Substitutions in a nanobody against FliT

The target is the flagellar protein FliT from Enterobacter agglomerans: MPHNALLQTEDLLASSTELLAFATAEDWVNFGELMPQYMLRLQALCNVCFALNDPDAQAQIKPVMLRLQAQHDAVISHTRNRLDQLSYAVTSLQKSRNTARAYSDF

The starting nanobody, numbered sequentially rather than by an antibody scheme, is: QVQLQESGGGLVQAGGSLRLSCAASGNIFGVFFMGWYRQAPGKEREFVAGIYSSGTIDYADSVKGRFTISRDNAKNTVYLQMNSLKPEDTAVYYCAVHKRPRGSLGGYEDYWGQGTQVTVSS

All structures and changes in binding described here are predicted, not measured.

If you tried His98 to Asp and Gly103 to Ser in the binder, what would you anticipate? A large decline in predicted binding. In the starting design, these CDR3 residues rest against target Leu7 and graze target Gln37, respectively. The variant has no reliable pose. A carboxylate beside leucine may be costly, or the loop may need glycine's flexibility. The starting design remains the running best.

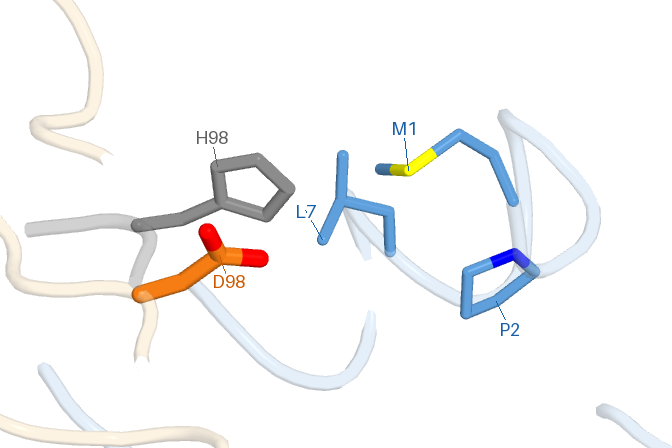
His98 to Asp near target Met1, Pro2 and Leu7, with the old side chain gray, the new one orange and target residues blue. Throughout, dashed lines are the polar contacts of just the one model drawn; only those that persist from model to model count as bonds in the text.

Could you tell me whether Ser54 to Lys with Arg102 to Leu improves affinity? No, predicted affinity drops sharply. Binder Ser54 in CDR2 hydrogen-bonds to target Glu10, while Arg102 in CDR3 only brushes target Gln37. The variant cannot be placed with confidence. Lysine complements glutamate in charge, but may be too long to replace a short hydroxyl bond.

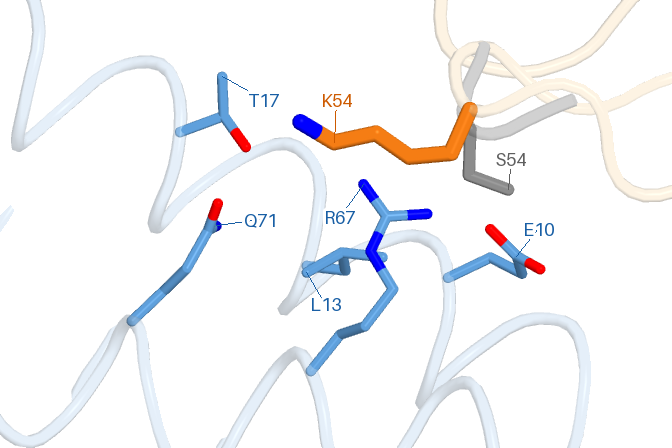
Ser54 to Lys, overlaid on the earlier pose, near target Glu10, Leu13 and Arg67.

Does the binder bind better with Tyr52 to Phe and Ser104 to Ile? Yes, it is predicted to bind better. In CDR2, Phe52 keeps tyrosine's contacts with target Leu6, Leu7 and Glu10 and adds Pro2. In CDR3, Ile104 lies against target Gln37 and Leu40, where serine hardly reached Gln37. The binder's Gly103 backbone gains a hydrogen bond to that glutamine, though its Tyr108 leaves target Leu7. Both substitutions plausibly improve nonpolar packing, and the pair becomes the running best.

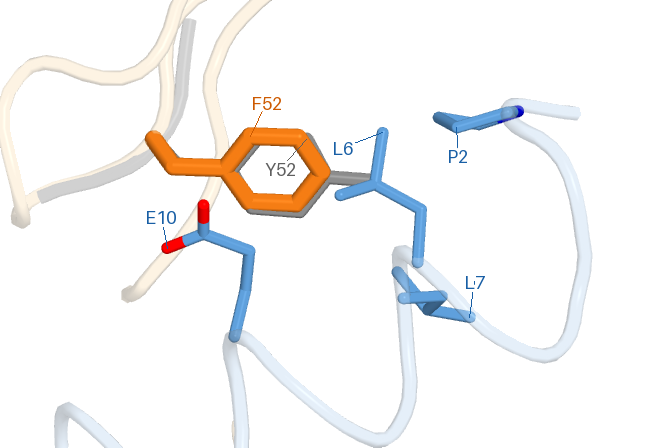
Tyr52 to Phe beside target Pro2, Leu6, Leu7 and Glu10.

What is the expected outcome of Phe52 to Gly with Pro101 to Glu? Probably much diminished binding. Glycine removes the binder's ring from the patch around target Leu6 and Leu7, and glutamate replaces a CDR3 proline resting on target Arg41. No dependable pose emerges. Any attraction to that arginine apparently cannot offset the lost packing or loop rigidity.

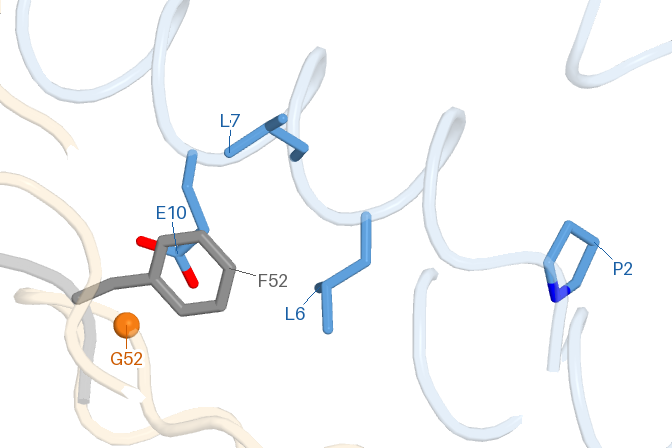
Phe52 to Gly beside target Pro2, Leu6, Leu7 and Glu10.

Would you call Ser54 to Tyr with Thr56 to Ile a gain or a loss? A large predicted loss. In the running best, both CDR2 hydroxyls hydrogen-bond to target Glu10, and the Ser54 backbone bonds to target Arg67. The variant's placement is uncertain. Isoleucine has no hydroxyl and tyrosine holds its own much farther out, so the glutamate likely loses both partners.

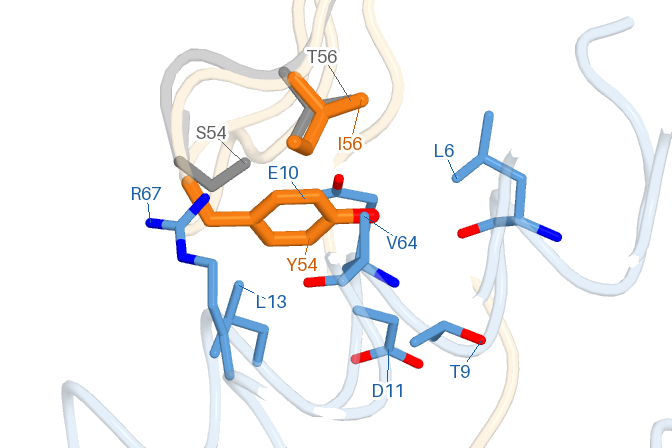
Ser54 to Tyr and Thr56 to Ile, overlaid on the earlier pose, around target Glu10, Val64 and Arg67.

Does Ser54 to Ile with Tyr108 to His do anything to binding? Yes, it greatly weakens predicted binding. Binder Tyr108 in CDR3 leans on target Asp11 and hydrogen-bonds to it, much as Ser54 bonds to target Glu10. No convincing pose remains. Isoleucine's side chain cannot donate a hydrogen bond and histidine is shorter than tyrosine, so both acids may be left unsatisfied.

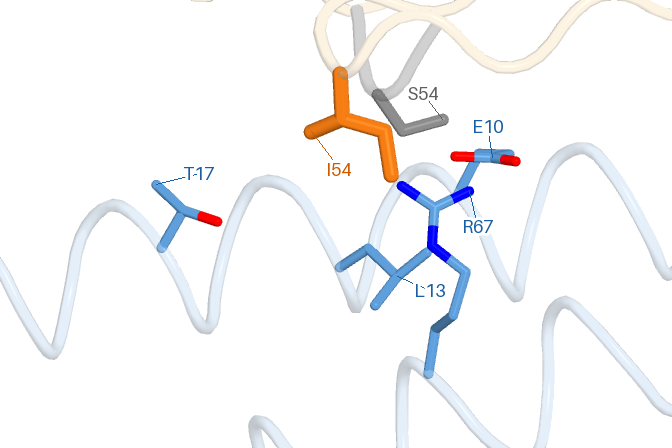
Ser54 to Ile near target Glu10, Leu13 and Arg67.

What would you anticipate from Ser53 to Met with Ser54 to Val? A steep decline in computed binding. Binder Ser53 only skims target Ala14, and the variant finds no settled pose. Methionine may crowd this CDR2 turn, while valine, although small, lacks the hydroxyl that Ser54 offers target Glu10.

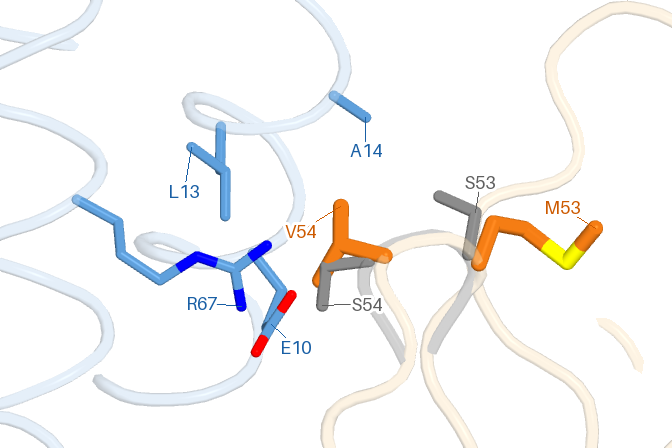
Ser53 to Met and Ser54 to Val, overlaid on the earlier pose, near target Glu10, Ala14 and Arg67.

Can you tell me whether Phe52 to Asp with Ser53 to Tyr improves affinity? No, modelled affinity falls a long way. Aspartate replaces the binder's ring with a negative charge near target leucines and Glu10, and tyrosine adds bulk near target Ala14. The complex has no trustworthy pose, which could reflect lost packing, repulsion or crowding.

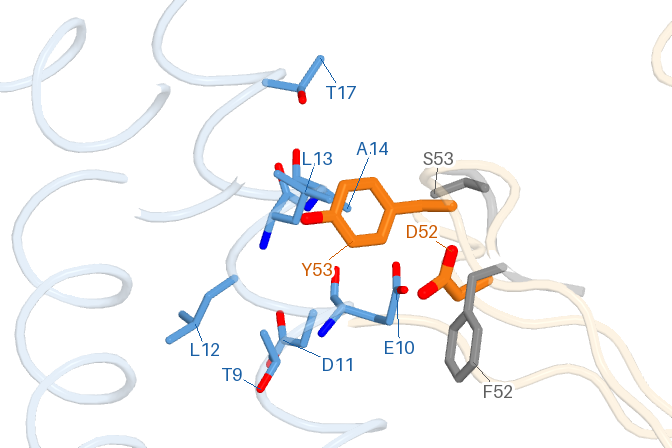
Phe52 to Asp and Ser53 to Tyr, overlaid on the earlier pose, near target Glu10, Asp11 and Ala14.

Is binding better with Ser54 to Asn and Tyr108 to Lys? No, it is predicted to be far worse. The original binder residues hydrogen-bond to target Glu10 and Asp11. Both replacements could do so in principle, yet no reliable pose appears. The length and shape of a donor seem to matter along with its polarity.

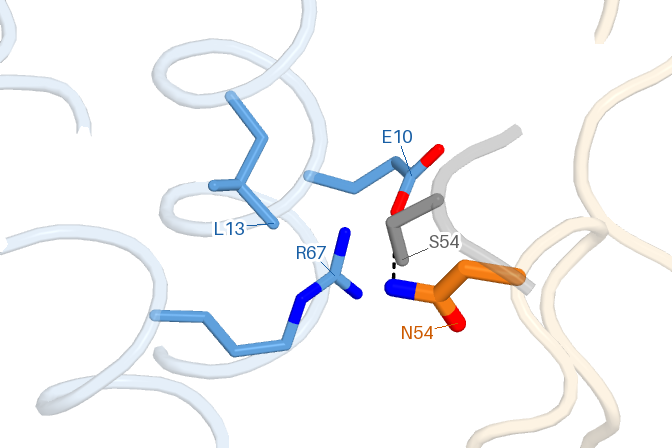
Ser54 to Asn near target Glu10, Leu13 and Arg67.

What outcome is expected from Arg102 to Tyr with Tyr108 to Gln? Probably diminished binding. Binder Tyr102 settles on target Leu34, where arginine had grazed Gln37, but Gln108 has no lasting contact to replace tyrosine's hold on target Asp11. The pose shifts: binder Phe33 and Tyr37 engage target His3, while binder Phe32 leaves Glu10 and Arg100 stops packing on Asp11. The new contacts apparently do not repay those lost at the acids.

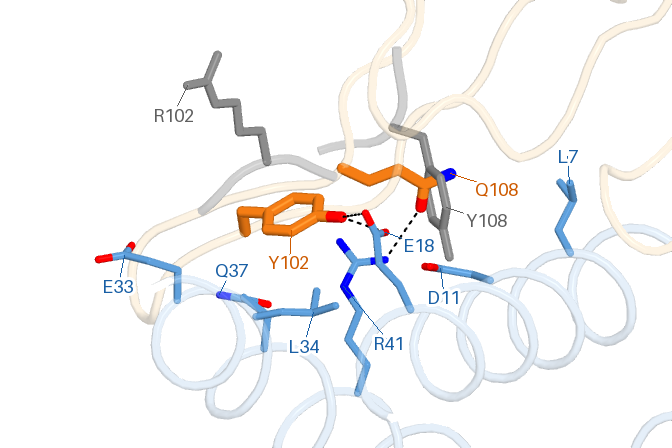
Arg102 to Tyr and Tyr108 to Gln, with target Asp11, Leu34 and Gln37.

Is Phe29 to Trp with His98 to Met a gain or a loss, in your view? Seemingly a gain, by prediction. In CDR1, the larger Trp29 lies against target Glu18, which phenylalanine only grazes in the running best. Met98 likewise firms up a faint contact with target Leu7, a natural partner for its flexible, nonpolar chain. Binder Arg100 gains a hydrogen bond to target Ser15, while binder Asp58 loses its packing on Leu6. Either substitution may be responsible, and both enter the running best.

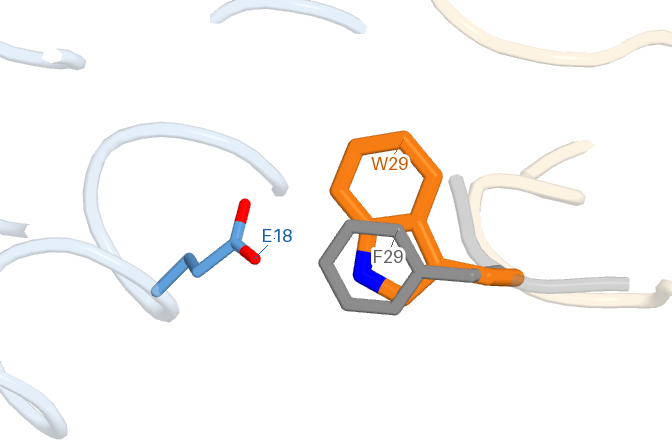
Phe29 to Trp beside target Glu18.

Does Phe32 to Ile with Pro101 to Arg affect binding at all? Yes, predicted binding is much weaker. In CDR1, Ile32 still touches target Leu7, Glu10 and Asp11, but Arg101 makes no steady contact where proline had made light ones. Binder Arg100 gains a salt bridge to Asp11 yet leaves target Ala14 and nears the like charge of target Arg41, and binder Gly103 loses its bond to Gln37. Removing proline may unsettle CDR3, though isoleucine could also fill the ring's space poorly.

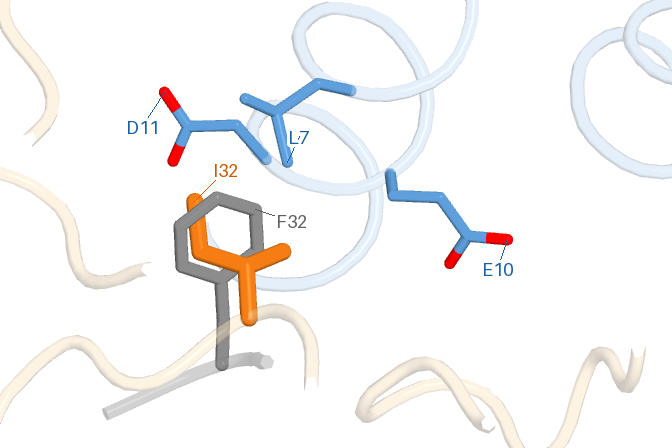
Phe32 to Ile against target Leu7, Glu10 and Asp11.

If you tried Thr56 to Arg and Gly103 to Pro, what would you anticipate? A large predicted decline. Binder Thr56 hydrogen-bonds to target Glu10, and the Gly103 backbone to target Gln37. The variant yields no credible pose. Arginine may overshoot the glutamate, while proline restricts the backbone and removes its amide hydrogen.

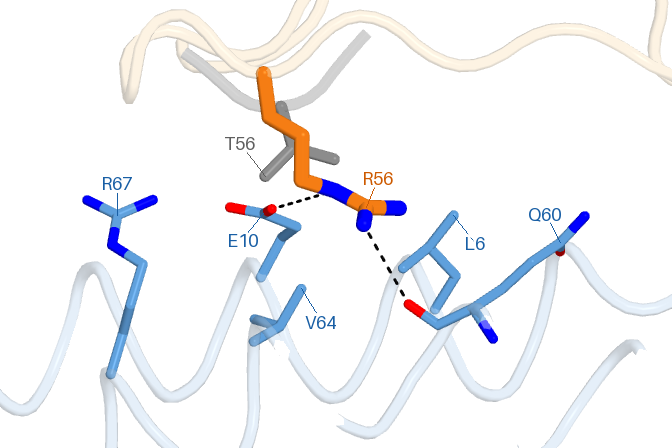
Thr56 to Arg near target Glu10, Gln60 and Arg67.

Would you tell me whether Ser54 to Thr with Asp58 to Glu improves affinity? No, computed affinity drops steeply. In CDR2, Thr54 keeps the bond to target Glu10 and adds contact with Leu13, while Glu58 keeps the bond to target Gln60 and adds Leu6. Elsewhere, binder Phe32, Arg100 and Ile104 lose their packing on target Glu10, Ala14 and Gln37, respectively. The extra bulk may nudge the binder out of place, but the contacts do not fully explain so large a drop.

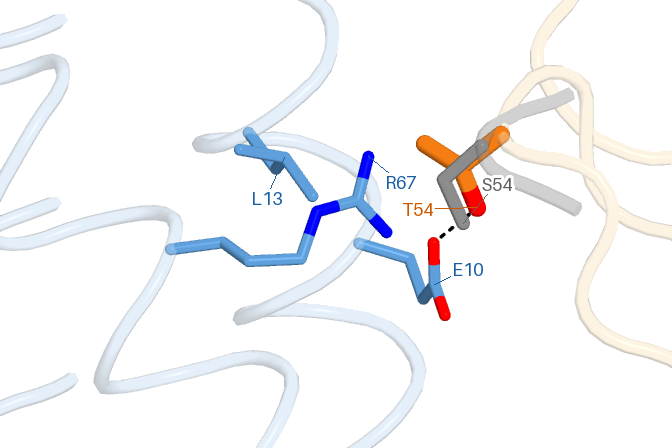
Ser54 to Thr near target Glu10, Leu13 and Arg67.

Does the binder do better with Trp29 to Ser and Phe33 to Tyr? No, it is predicted to bind worse. Ser29 has no steady contact where tryptophan covered target Glu18, presumably because it is too short. Tyr33, also in CDR1, stays on target Pro2, but the binder's framework Phe47 loses contact with that proline, so either substitution could contribute.

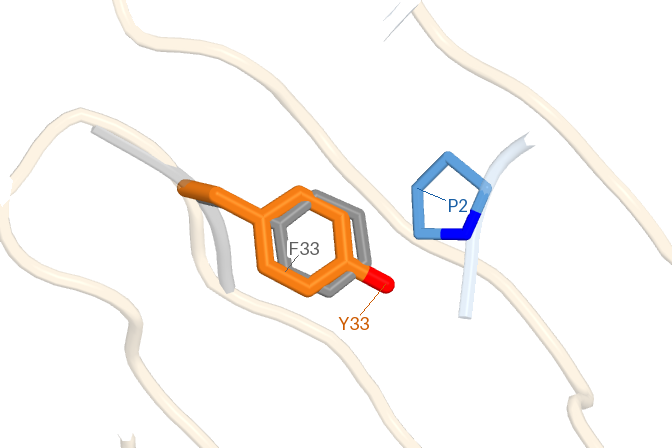
Phe33 to Tyr beside target Pro2.

What is the expected result of Thr56 to Glu with Tyr108 to Arg? Probably far weaker binding. The binder gives up the hydroxyls that bond to target Glu10 and Asp11, and no clear pose is found. Glu56 would likely repel Glu10, and arginine, despite a charge that suits Asp11, may not reproduce tyrosine's fit.

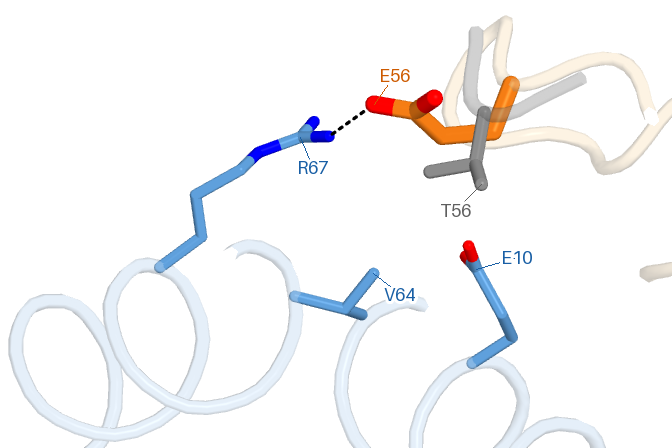
Thr56 to Glu near target Glu10, Val64 and Arg67.

Would you judge Trp29 to Tyr with Ile104 to Leu a gain or a loss? A predicted gain. Binder Tyr29 keeps a ring against target Glu18 and adds a hydrogen bond, as suits a hydroxyl beside a carboxylate. Binder Leu104 stays on target Gln37 and trades Leu40 for Pro36. The new bond is a plausible reason, though the two effects are not separated. This pair is carried into the running best.

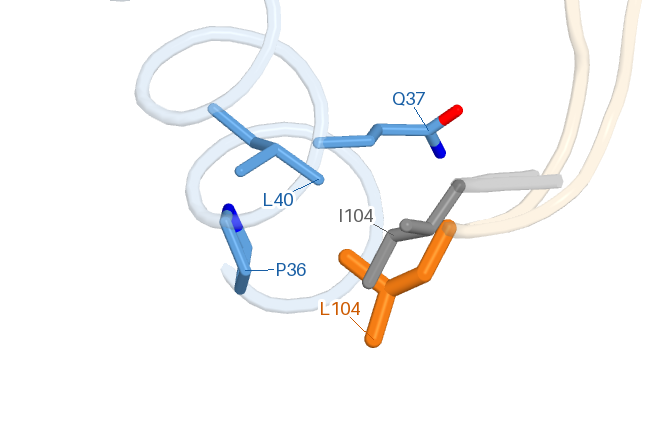
Ile104 to Leu near target Pro36, Gln37 and Leu40.

Does Phe52 to Leu with Ser54 to Asn do anything to binding? Yes, it weakens predicted binding greatly, and the pose becomes unreliable. Leucine is nonpolar but may not span target Pro2, Leu6, Leu7 and Glu10 as the binder's ring does. Asparagine may again fit poorly where serine meets target Glu10 and Arg67.

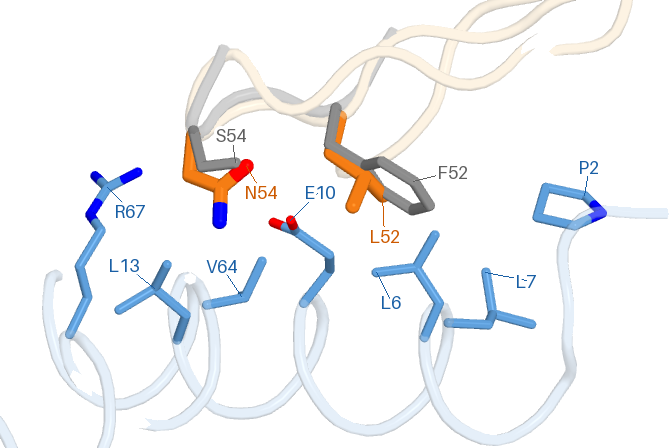
Phe52 to Leu and Ser54 to Asn, overlaid on the earlier pose, near target Leu6, Leu7, Glu10 and Arg67.

The overall best design carries Phe29 to Tyr, Tyr52 to Phe, His98 to Met and Ser104 to Leu. It has a confidently modelled interface and is predicted to bind far better than the start. Its sequence is: QVQLQESGGGLVQAGGSLRLSCAASGNIYGVFFMGWYRQAPGKEREFVAGIFSSGTIDYADSVKGRFTISRDNAKNTVYLQMNSLKPEDTAVYYCAVMKRPRGLLGGYEDYWGQGTQVTVSS

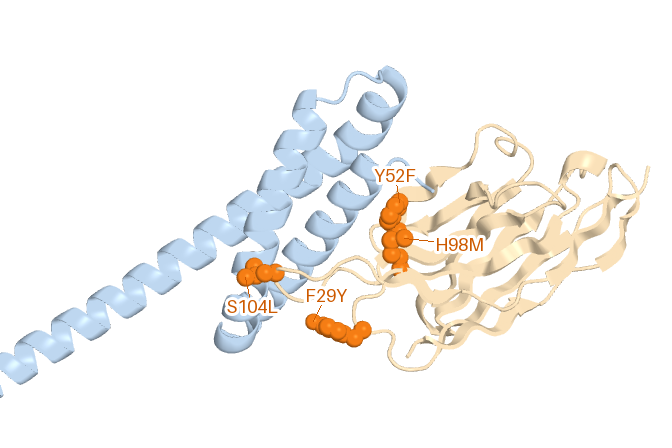
The final complex, with the target pale blue, the binder pale orange and the side chains that differ from the start as orange spheres.

What does this target want from a binder? The predictions favor nonpolar cover for target Met1, Pro2, Leu6 and Leu7, supplied by binder Phe32, Phe33, Phe52 and Met98, with framework Tyr37 and Phe47. They favor well-placed hydroxyls for the target's acids: binder Ser54 and Thr56 for Glu10, Tyr108 for Asp11 and Tyr29 for Glu18, which also forms a salt bridge with binder Arg100. Binder Asp58 bonds to target Gln60, while Pro101, Gly103 and a branched nonpolar residue at 104 suit the target surface around Pro36, Gln37 and Arg41.

The predictions discourage losing the ring at binder position 52, enlarging Ser54 or Thr56, replacing Tyr108, Pro101 or Gly103, and relying on opposite charge without regard to fit. Because every trial pairs two substitutions, each of these preferences is an inference, best supported where several replacements point the same way.